The target was an archaeal HNH domain-containing protein, possibly a single domain of it.

Target sequence: MTLKQSTTQIVNSMIDEYGFLFCQYCNRSDGPLSPPHHIIFKSERPGHPELHNVRNLILLCFECHDKFHGKIKGFTKHGMRKELIVERNLNKLFGD

Starting nanobody, numbered sequentially along the chain: EVQLVESGGGLVQAGGSLRLSCVASGIIIGLSNMAWYRQPPGNERDWVATIIGSFEVEADSVKGRFTVSRDNAKNTLYLQMNSLEPEDTATYYCWDFTNRIWGQGTLVTVSS

Here is the predicted structure of the unmutated complex.
């Protein structure tokens, strides 16, 4: 699936199930969302067929997006990414 | 006060094109997640397209025919509708997911 196809599927699912868009990490619905973010980075799995799988994409509010980029805030950001990798079973999806 | 005003609707022949506009006031459109919805006669409002940052997504029923865009300098959201079909007949609404505000709608009628 392309990035656009997977992003469309995420948006459709949110609208169909809930009627609104929200941050998939903190669940806030009262602010704008950033474009979809890869949980396992393209640089870590170049050309991998599951790179754009909906399980590897997350819509984040800008605050959670900044936290995900981690090294700026001075607390461990590996925790957020590791949490998502485990919660979404991404190692199995990528065949690790 | 936040206000969304749609325009550009009208009567068009099947296969034709229209461009809808949604002018926003009281918000900065580039800082909101914006969408187009439509309500066919006698039916509920259906999602049509959404823009998230620079990411444009469209419902499968209009994919390849409709394009959502925005002009931040004019604080305006657009819907370019090509290859129109009679099934596209509806009142089209602009929606702000962030502030949860609807526009008043603009009627599009596609004749066969």
């Amino acid at each position: 699936m392309t990035l656009k196809q997977s992003t469309t599927q995420i948006v459709n699912s949110m609208i169909d199930e809930y009627g609104f868009l929200f941050c998939q990490y903190c669940n806030r619905s009262d602010g704008p969302l950033s474009p979809p973010h890869h949980i396992i980075f393209k640089s870590e799995r170049p050309g991998h067929p599951e790179l754009h799988n909906v399980r590897n994409l997350i819509l984040l509010c800008f605050e959670c997006h900044d936290k995900f980029h981690g090294k700026i805030k001075g607390f461990t950001k590996h925790g957020m990414r590791k949490e998502l990798i485990v919660e979404r079973n991404l190692n199995k999806l990528f065949g690790d | 006060e936040v206000q969304l005003v749609e325009s550009g609707g009208g009567l068009v022949q099947a296969g034709g094109s229209l461009r809808l506009s949604c002018v926003a006031s009281g918000i900065i459109i580039g800082l909101s997640n914006m969408a187009w919805y439509r309500q066919p006669p006698g039916n509920e409002r259906d999602w049509v397209a959404t823009i998230i940052g620079s990411f444009e997504v469209e419902a499968d029923s209009v994919k390849g025919r409709f394009t959502v865009s925005r002009d931040n300098a004019k604080n305006t959201l657009y819907l370019q509708m090509n290859s129109l079909e009679p099934e596209d007949t509806a009142t089209y609404y602009c929606w702000d997911f962030t502030n949860r505000i609807w526009g008043q709608g603009t009627l599009v009628t596609v004749s066969s």

All structures and outcomes here were computed from predicted complexes, not measured.

## Variant 1: positions 33, 50 and 54

The binder's asparagine 33 was changed to leucine, threonine 50 to glutamine and serine 54 to alanine. Asn33, in CDR1, had packed against target Pro32 and hydrogen-bonded to the backbone of target Leu33. In CDR2, Thr50 had grazed target Val11 and Leu21, and Ser54 target Pro35.

Binding was computed to be weaker, so the starting design remained the incumbent. No reliable pose emerged. Leucine's side chain cannot hydrogen-bond, a plausible cost, though any of the replacements could have been responsible.

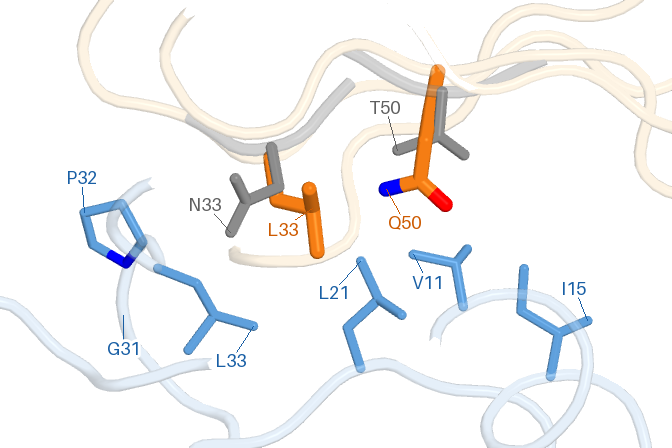
Asparagine 33 to leucine and threonine 50 to glutamine, overlaid on the earlier pose near target Val11, Leu21, Pro32 and Leu33, with old side chains gray, new ones orange and target residues blue. Dashes in these pictures mark polar contacts in a single prediction; the discussion ignores those that don't recur across predictions.

## Variant 2: position 33

Asparagine 33 to tyrosine altered only the binder residue that met target Pro32 and the Leu33 backbone.

Relative to the incumbent, this seemed to disfavor the modelled complex. The binder could not be placed with confidence. A large ring probably could not reproduce asparagine's short polar reach to the backbone.

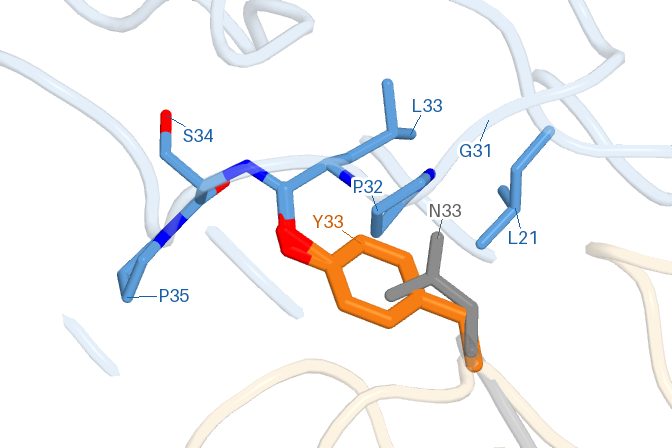
Asparagine 33 to tyrosine, beside target Leu21 and the Gly31 to Pro35 loop.

## Variant 3: positions 31 and 33

In CDR1, leucine 31 to isoleucine accompanied asparagine 33 to leucine. Leu31 had only brushed target Pro32, while Asn33 had supplied the backbone hydrogen bond.

The pair reduced predicted binding and was dropped. The pose was again uncertain. Losing the polar group at 33 was the likelier cause, although the isoleucine was never tested alone.

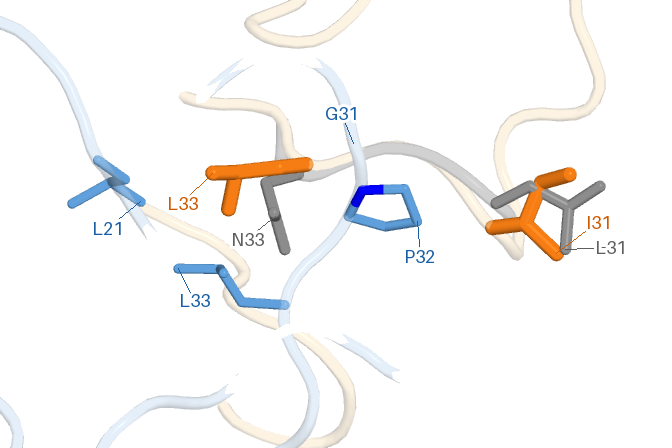
Leucine 31 to isoleucine and asparagine 33 to leucine, overlaid on the earlier pose by target Pro32 and Leu33.

## Variant 4: positions 56, 58 and 100

This variant combined glutamate 56 to methionine, glutamate 58 to proline and arginine 100 to phenylalanine. In CDR2, Glu58 had formed a salt bridge with target Lys4, which Glu56 scarcely reached. Arg100, in CDR3, had hydrogen-bonded to target Ser29.

It was predicted to bind more loosely than the incumbent and gave no dependable pose. All the new side chains were nonpolar, so forfeiting the salt bridge, the hydrogen bond or both may have explained it.

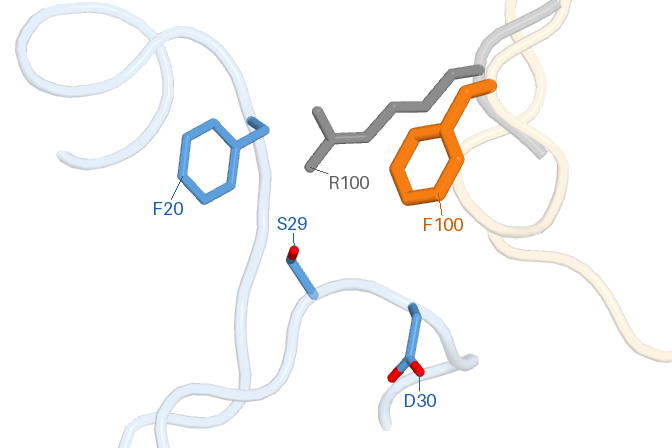
Arginine 100 to phenylalanine, overlaid on the earlier pose near target Phe20, Ser29 and Asp30.

## Variant 5: position 58

Glutamate 58 to leucine changed just the binder's salt-bridge partner for target Lys4.

Predicted affinity moved downward, and the incumbent stayed. No convincing pose was found. Leucine offers nothing to a lysine's positive charge, which suggested that the acid at 58 mattered.

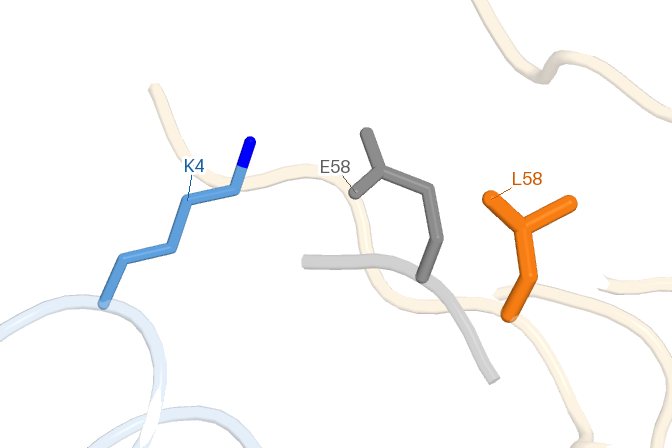
Glutamate 58 to leucine, with target Lys4.

## Variant 6: positions 52 and 55

Isoleucine 52 to leucine and phenylalanine 55 to isoleucine both fell in CDR2. Ile52 had rested on target Leu21 and Leu33, and Phe55 on target Leu3, Thr7 and Pro36.

The calculation gave weaker binding, and neither replacement was kept. The placement was unresolved. Both positions stayed hydrophobic, so altered branching or the loss of the flat ring may have spoiled the fit.

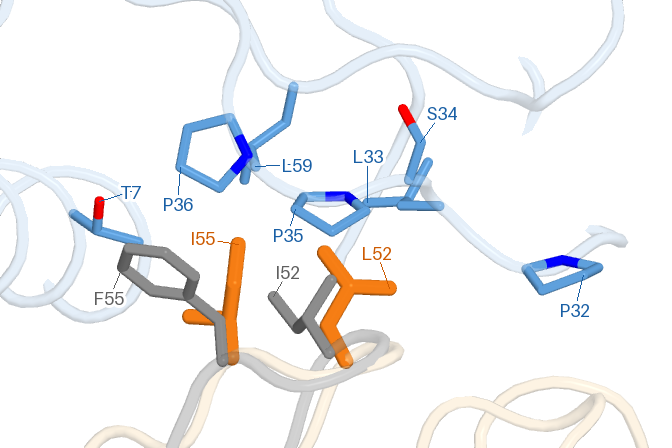
Isoleucine 52 to leucine and phenylalanine 55 to isoleucine, overlaid on the earlier pose by target Thr7, Leu33, Pro36 and Leu59.

## Variant 7: positions 31, 32 and 33

CDR1 received leucine 31 to asparagine, serine 32 to asparagine and asparagine 33 to threonine. Leu31 and Ser32 had skimmed target Pro32, while Asn33 had packed on it and bonded to the target Leu33 backbone.

Together they appeared to favor complex formation in the prediction, and this variant became the incumbent. Asn31 packed against target Phe62, Asn32 remained marginal, and Thr33 kept the hydrogen bond without the Pro32 packing. Binder Ile52 lost contact with target Leu21. The Phe62 contact may have helped, but no replacement could be credited individually.

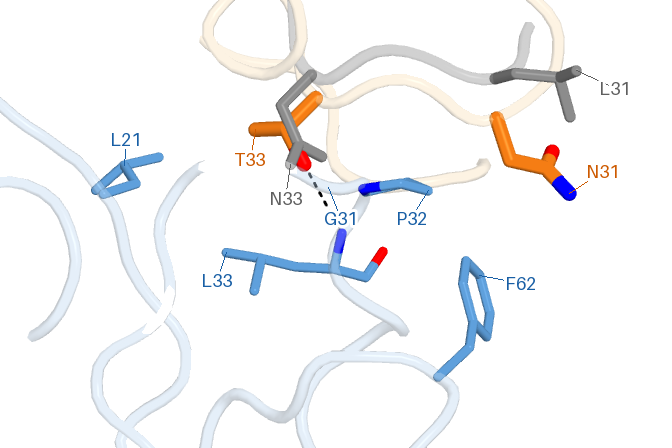
Leucine 31 to asparagine and asparagine 33 to threonine, with target Pro32, Leu33 and Phe62.

## Variant 8: position 33

Threonine 33 to aspartate replaced the binder's hydrogen-bonding partner for the target Leu33 backbone.

This boosted predicted binding and was carried forward. Asp33 retained the bond and packed against target Leu21, Pro32 and Leu33. Elsewhere, binder Ile52 regained target Leu21 and Thr50 settled on target Val11, while Thr98 eased away from target Gly31. A short carboxylate accepts backbone hydrogen bonds well, and it probably seated the neighboring side chains better too.

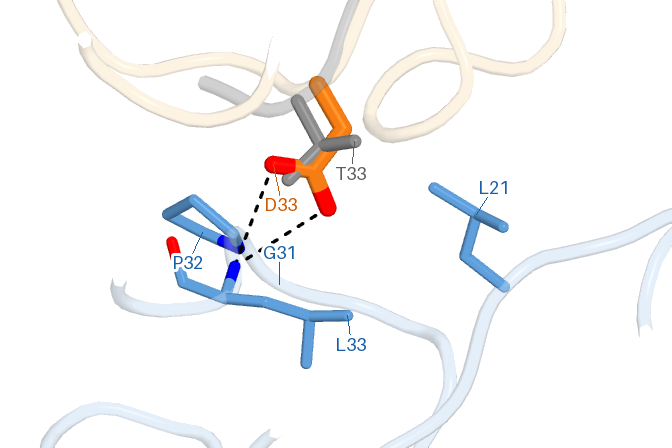
Threonine 33 to aspartate, with target Leu21, Gly31, Pro32 and Leu33.

## Variant 9: position 52

Isoleucine 52 to leucine was now tried alone. The binder's Ile52 had been nestled among target Leu21, Leu33 and Leu59.

The variant was expected to bind more loosely and was set aside. Leu52 kept only the Leu59 contact. Since the side chains are isomers, shape was the likely issue: isoleucine's branch near the backbone seemed to suit this leucine cluster.

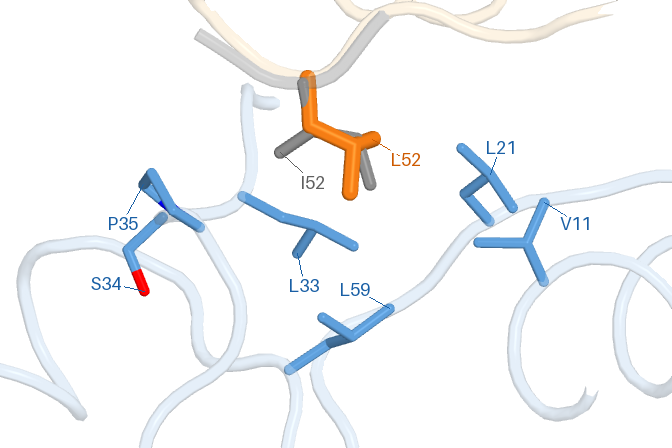
Isoleucine 52 to leucine, with target Leu21, Leu33 and Leu59.

## Variant 10: position 97

Phenylalanine 97 to tyrosine added a hydroxyl to the CDR3 ring that had packed against target Ile15, Phe20 and Leu21.

Modelled affinity fell sharply, leaving the incumbent in place. No trustworthy pose remained. This nonpolar patch probably lacked either room or a hydrogen-bonding partner for the hydroxyl.

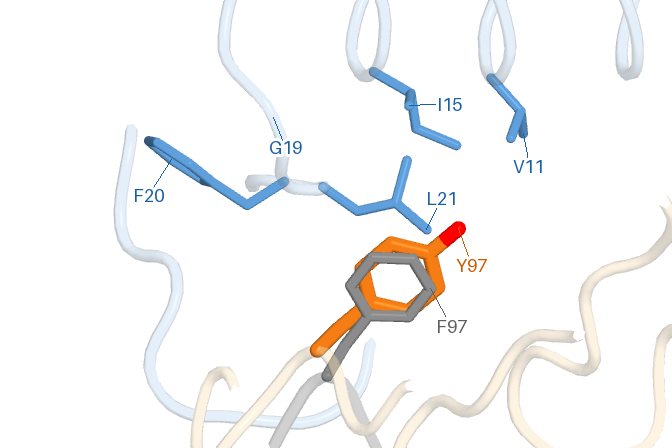
Phenylalanine 97 to tyrosine, with target Ile15, Phe20 and Leu21.

## Variant 11: positions 33 and 57

Aspartate 33 to glutamate was paired with valine 57 to isoleucine. Asp33 had bonded to the target Leu33 backbone and packed on that residue, Leu21 and Pro32. Val57, in CDR2, had lain against the target helix at Thr7, Thr8 and Val11.

Computed binding was much weaker, and the pair was discarded. The pose was undetermined. Each replacement added a carbon, so either could have crowded a close fit.

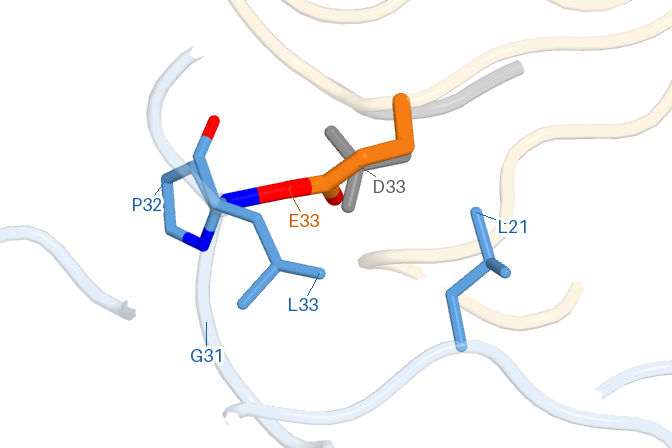
Aspartate 33 to glutamate, with target Leu21, Pro32 and Leu33.

## Variant 12: positions 52 and 98

Isoleucine 52 to lysine came with threonine 98 to serine. Ile52 had occupied the target's leucine cluster, whereas Thr98, in CDR3, had only grazed target Asp30, Gly31 and Pro32.

Against the incumbent, these seemed to strongly disfavor the predicted complex. No credible placement was obtained. A charge among leucines was the more plausible cause, though the serine's effect was not separated.

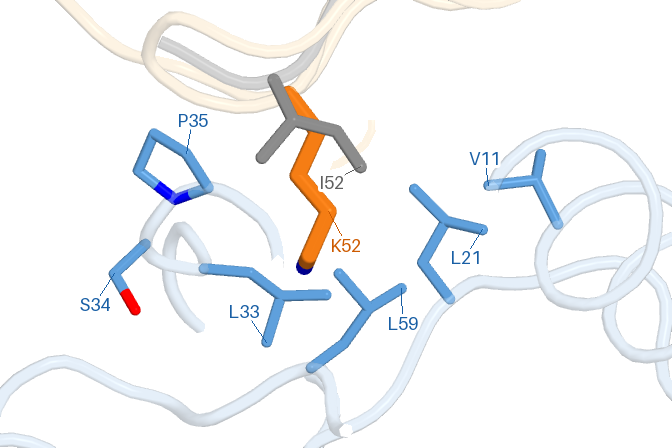
Isoleucine 52 to lysine, overlaid on the earlier pose near target Leu21, Leu33 and Leu59.

## Variant 13: positions 33, 55 and 100

The replacements were aspartate 33 to asparagine, phenylalanine 55 to leucine and arginine 100 to lysine. Asp33 had engaged target Leu21, Pro32 and Leu33, and Phe55 had covered target Leu3, Lys4, Thr7 and Pro36. Arg100 had hydrogen-bonded to the side chain and backbone of target Ser29.

The combination greatly reduced predicted binding and was not kept. Asn33 and Lys100 preserved the hydrogen bonds, but Asn33 lost target Leu21 and Pro32, Leu55 lost target Leu3 and Lys4, and Ile52 lost target Leu59. Thinner packing across the interface probably accounted for the drop.

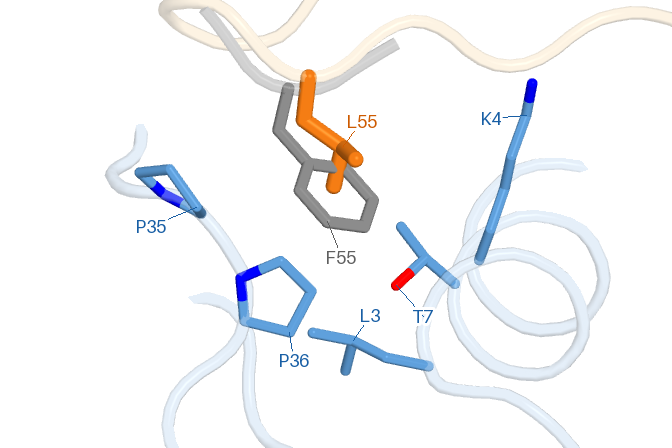
Phenylalanine 55 to leucine, with target Leu3, Lys4, Thr7 and Pro36.

## Variant 14: positions 58 and 98

Glutamate 58 to aspartate was combined with threonine 98 to asparagine. Glu58 had paired with target Lys4, and Thr98 had made only glancing contact with target Asp30 through Pro32.

The variant was predicted to bind more tightly and became the incumbent. Asp58 maintained the salt bridge, while Asn98 hydrogen-bonded to the target Gly31 backbone and packed on Pro32. Binder Thr50 no longer packed on target Val11. The amide's reach to the backbone was a plausible benefit, but the shorter acid may also have contributed.

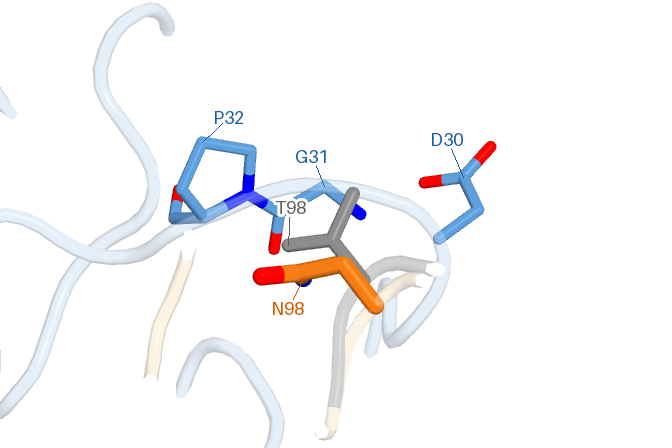
Threonine 98 to asparagine, with target Asp30, Gly31 and Pro32.

## Variant 15: positions 52 and 57

Isoleucine 52 to tyrosine was joined by valine 57 to serine. Ile52 had contacted target Leu21, Leu33, Ser34 and Leu59, and Val57 target Thr7, Thr8 and Val11.

Predicted affinity moved far downward, so the incumbent stood. The binder adopted a different pose. Tyr52 packed on target Phe75, Gly79 and Met80 and bonded to the Thr76 backbone, while Ser57 bonded to the target Gly74 backbone. Added bulk at 52, lost hydrophobicity at 57, or both likely undermined the original site.

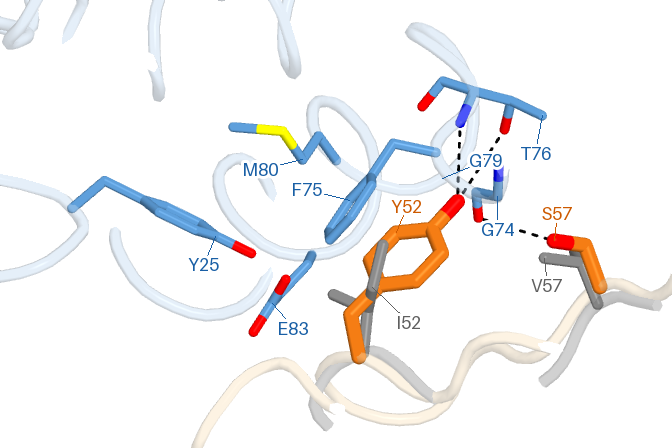
Isoleucine 52 to tyrosine and valine 57 to serine, with the old binder overlaid on the new pose by target Gly74, Phe75, Thr76 and Met80.

## Variant 16: positions 50 and 56

This variant carried threonine 50 to arginine and glutamate 56 to proline. Thr50 had lightly touched target Val11, Ile15 and Leu21, and Glu56 by now formed a salt bridge with target Lys4.

Binding was computed to be far weaker, and neither was adopted. The pose could not be established. Arginine may have pushed bulk and charge into a hydrophobic patch, while proline removed an acid and may have strained CDR2.

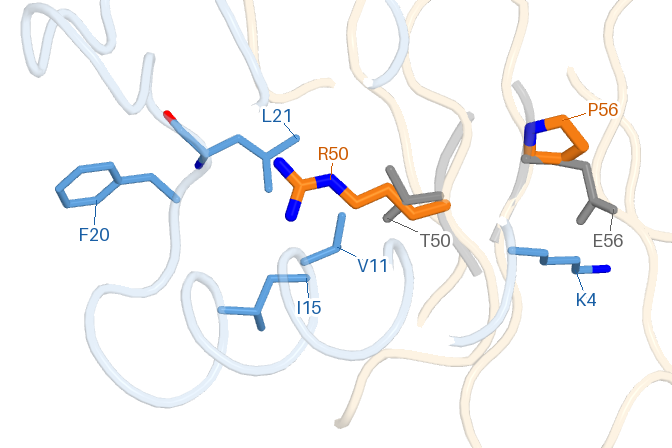
Threonine 50 to arginine and glutamate 56 to proline, overlaid on the earlier pose near target Lys4, Val11, Ile15 and Leu21.

## The resulting design

Variant 14 was the best overall, predicted to bind far better than the start, with a moderately confident interface. It differed from the start by Asn31, Asn32, Asp33, Asp58 and Asn98.

Final sequence: EVQLVESGGGLVQAGGSLRLSCVASGIIIGNNDMAWYRQPPGNERDWVATIIGSFEVDADSVKGRFTVSRDNAKNTLYLQMNSLEPEDTATYYCWDFNNRIWGQGTLVTVSS

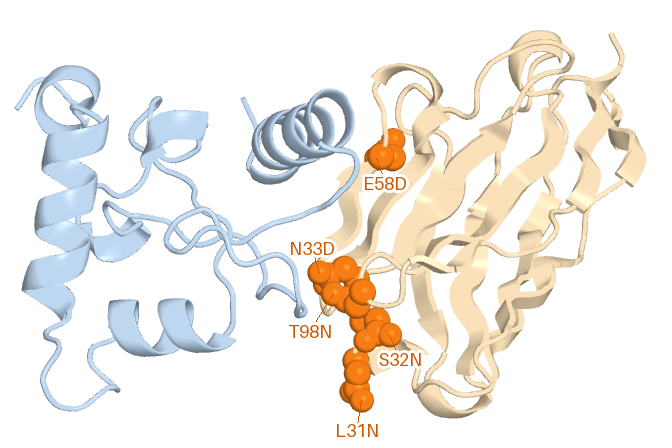
The final complex, with the target pale blue, the binder pale orange and side chains that differ from the start as orange spheres.

## What the predictions favored

The predictions favored closely fitted hydrophobic side chains on the binder: Ile52 in the target's leucine cluster, Phe97 against Ile15, Phe20 and Leu21, Phe55 between the first helix and Pro36, and Val57 along that helix. Single replacements supported only 52 and 97. Framework Trp47 packed on target Thr8, Val11, Asn12 and Ile15 but was never varied.

Around this core, they favored short polar groups facing the target's loop backbone, with aspartate at binder position 33 for target Leu33 and, less certainly, asparagine at 98 for target Gly31. Acids at binder positions 56 and 58 suited target Lys4, with the clearer evidence at 58.

They disfavored tyrosine at 33 or 97 and leucine at 52 or 58. Variants that put leucine at 33, a positive charge at 50 or 52, a smaller side chain at 55 or proline in CDR2 also fared worse, though always alongside other replacements.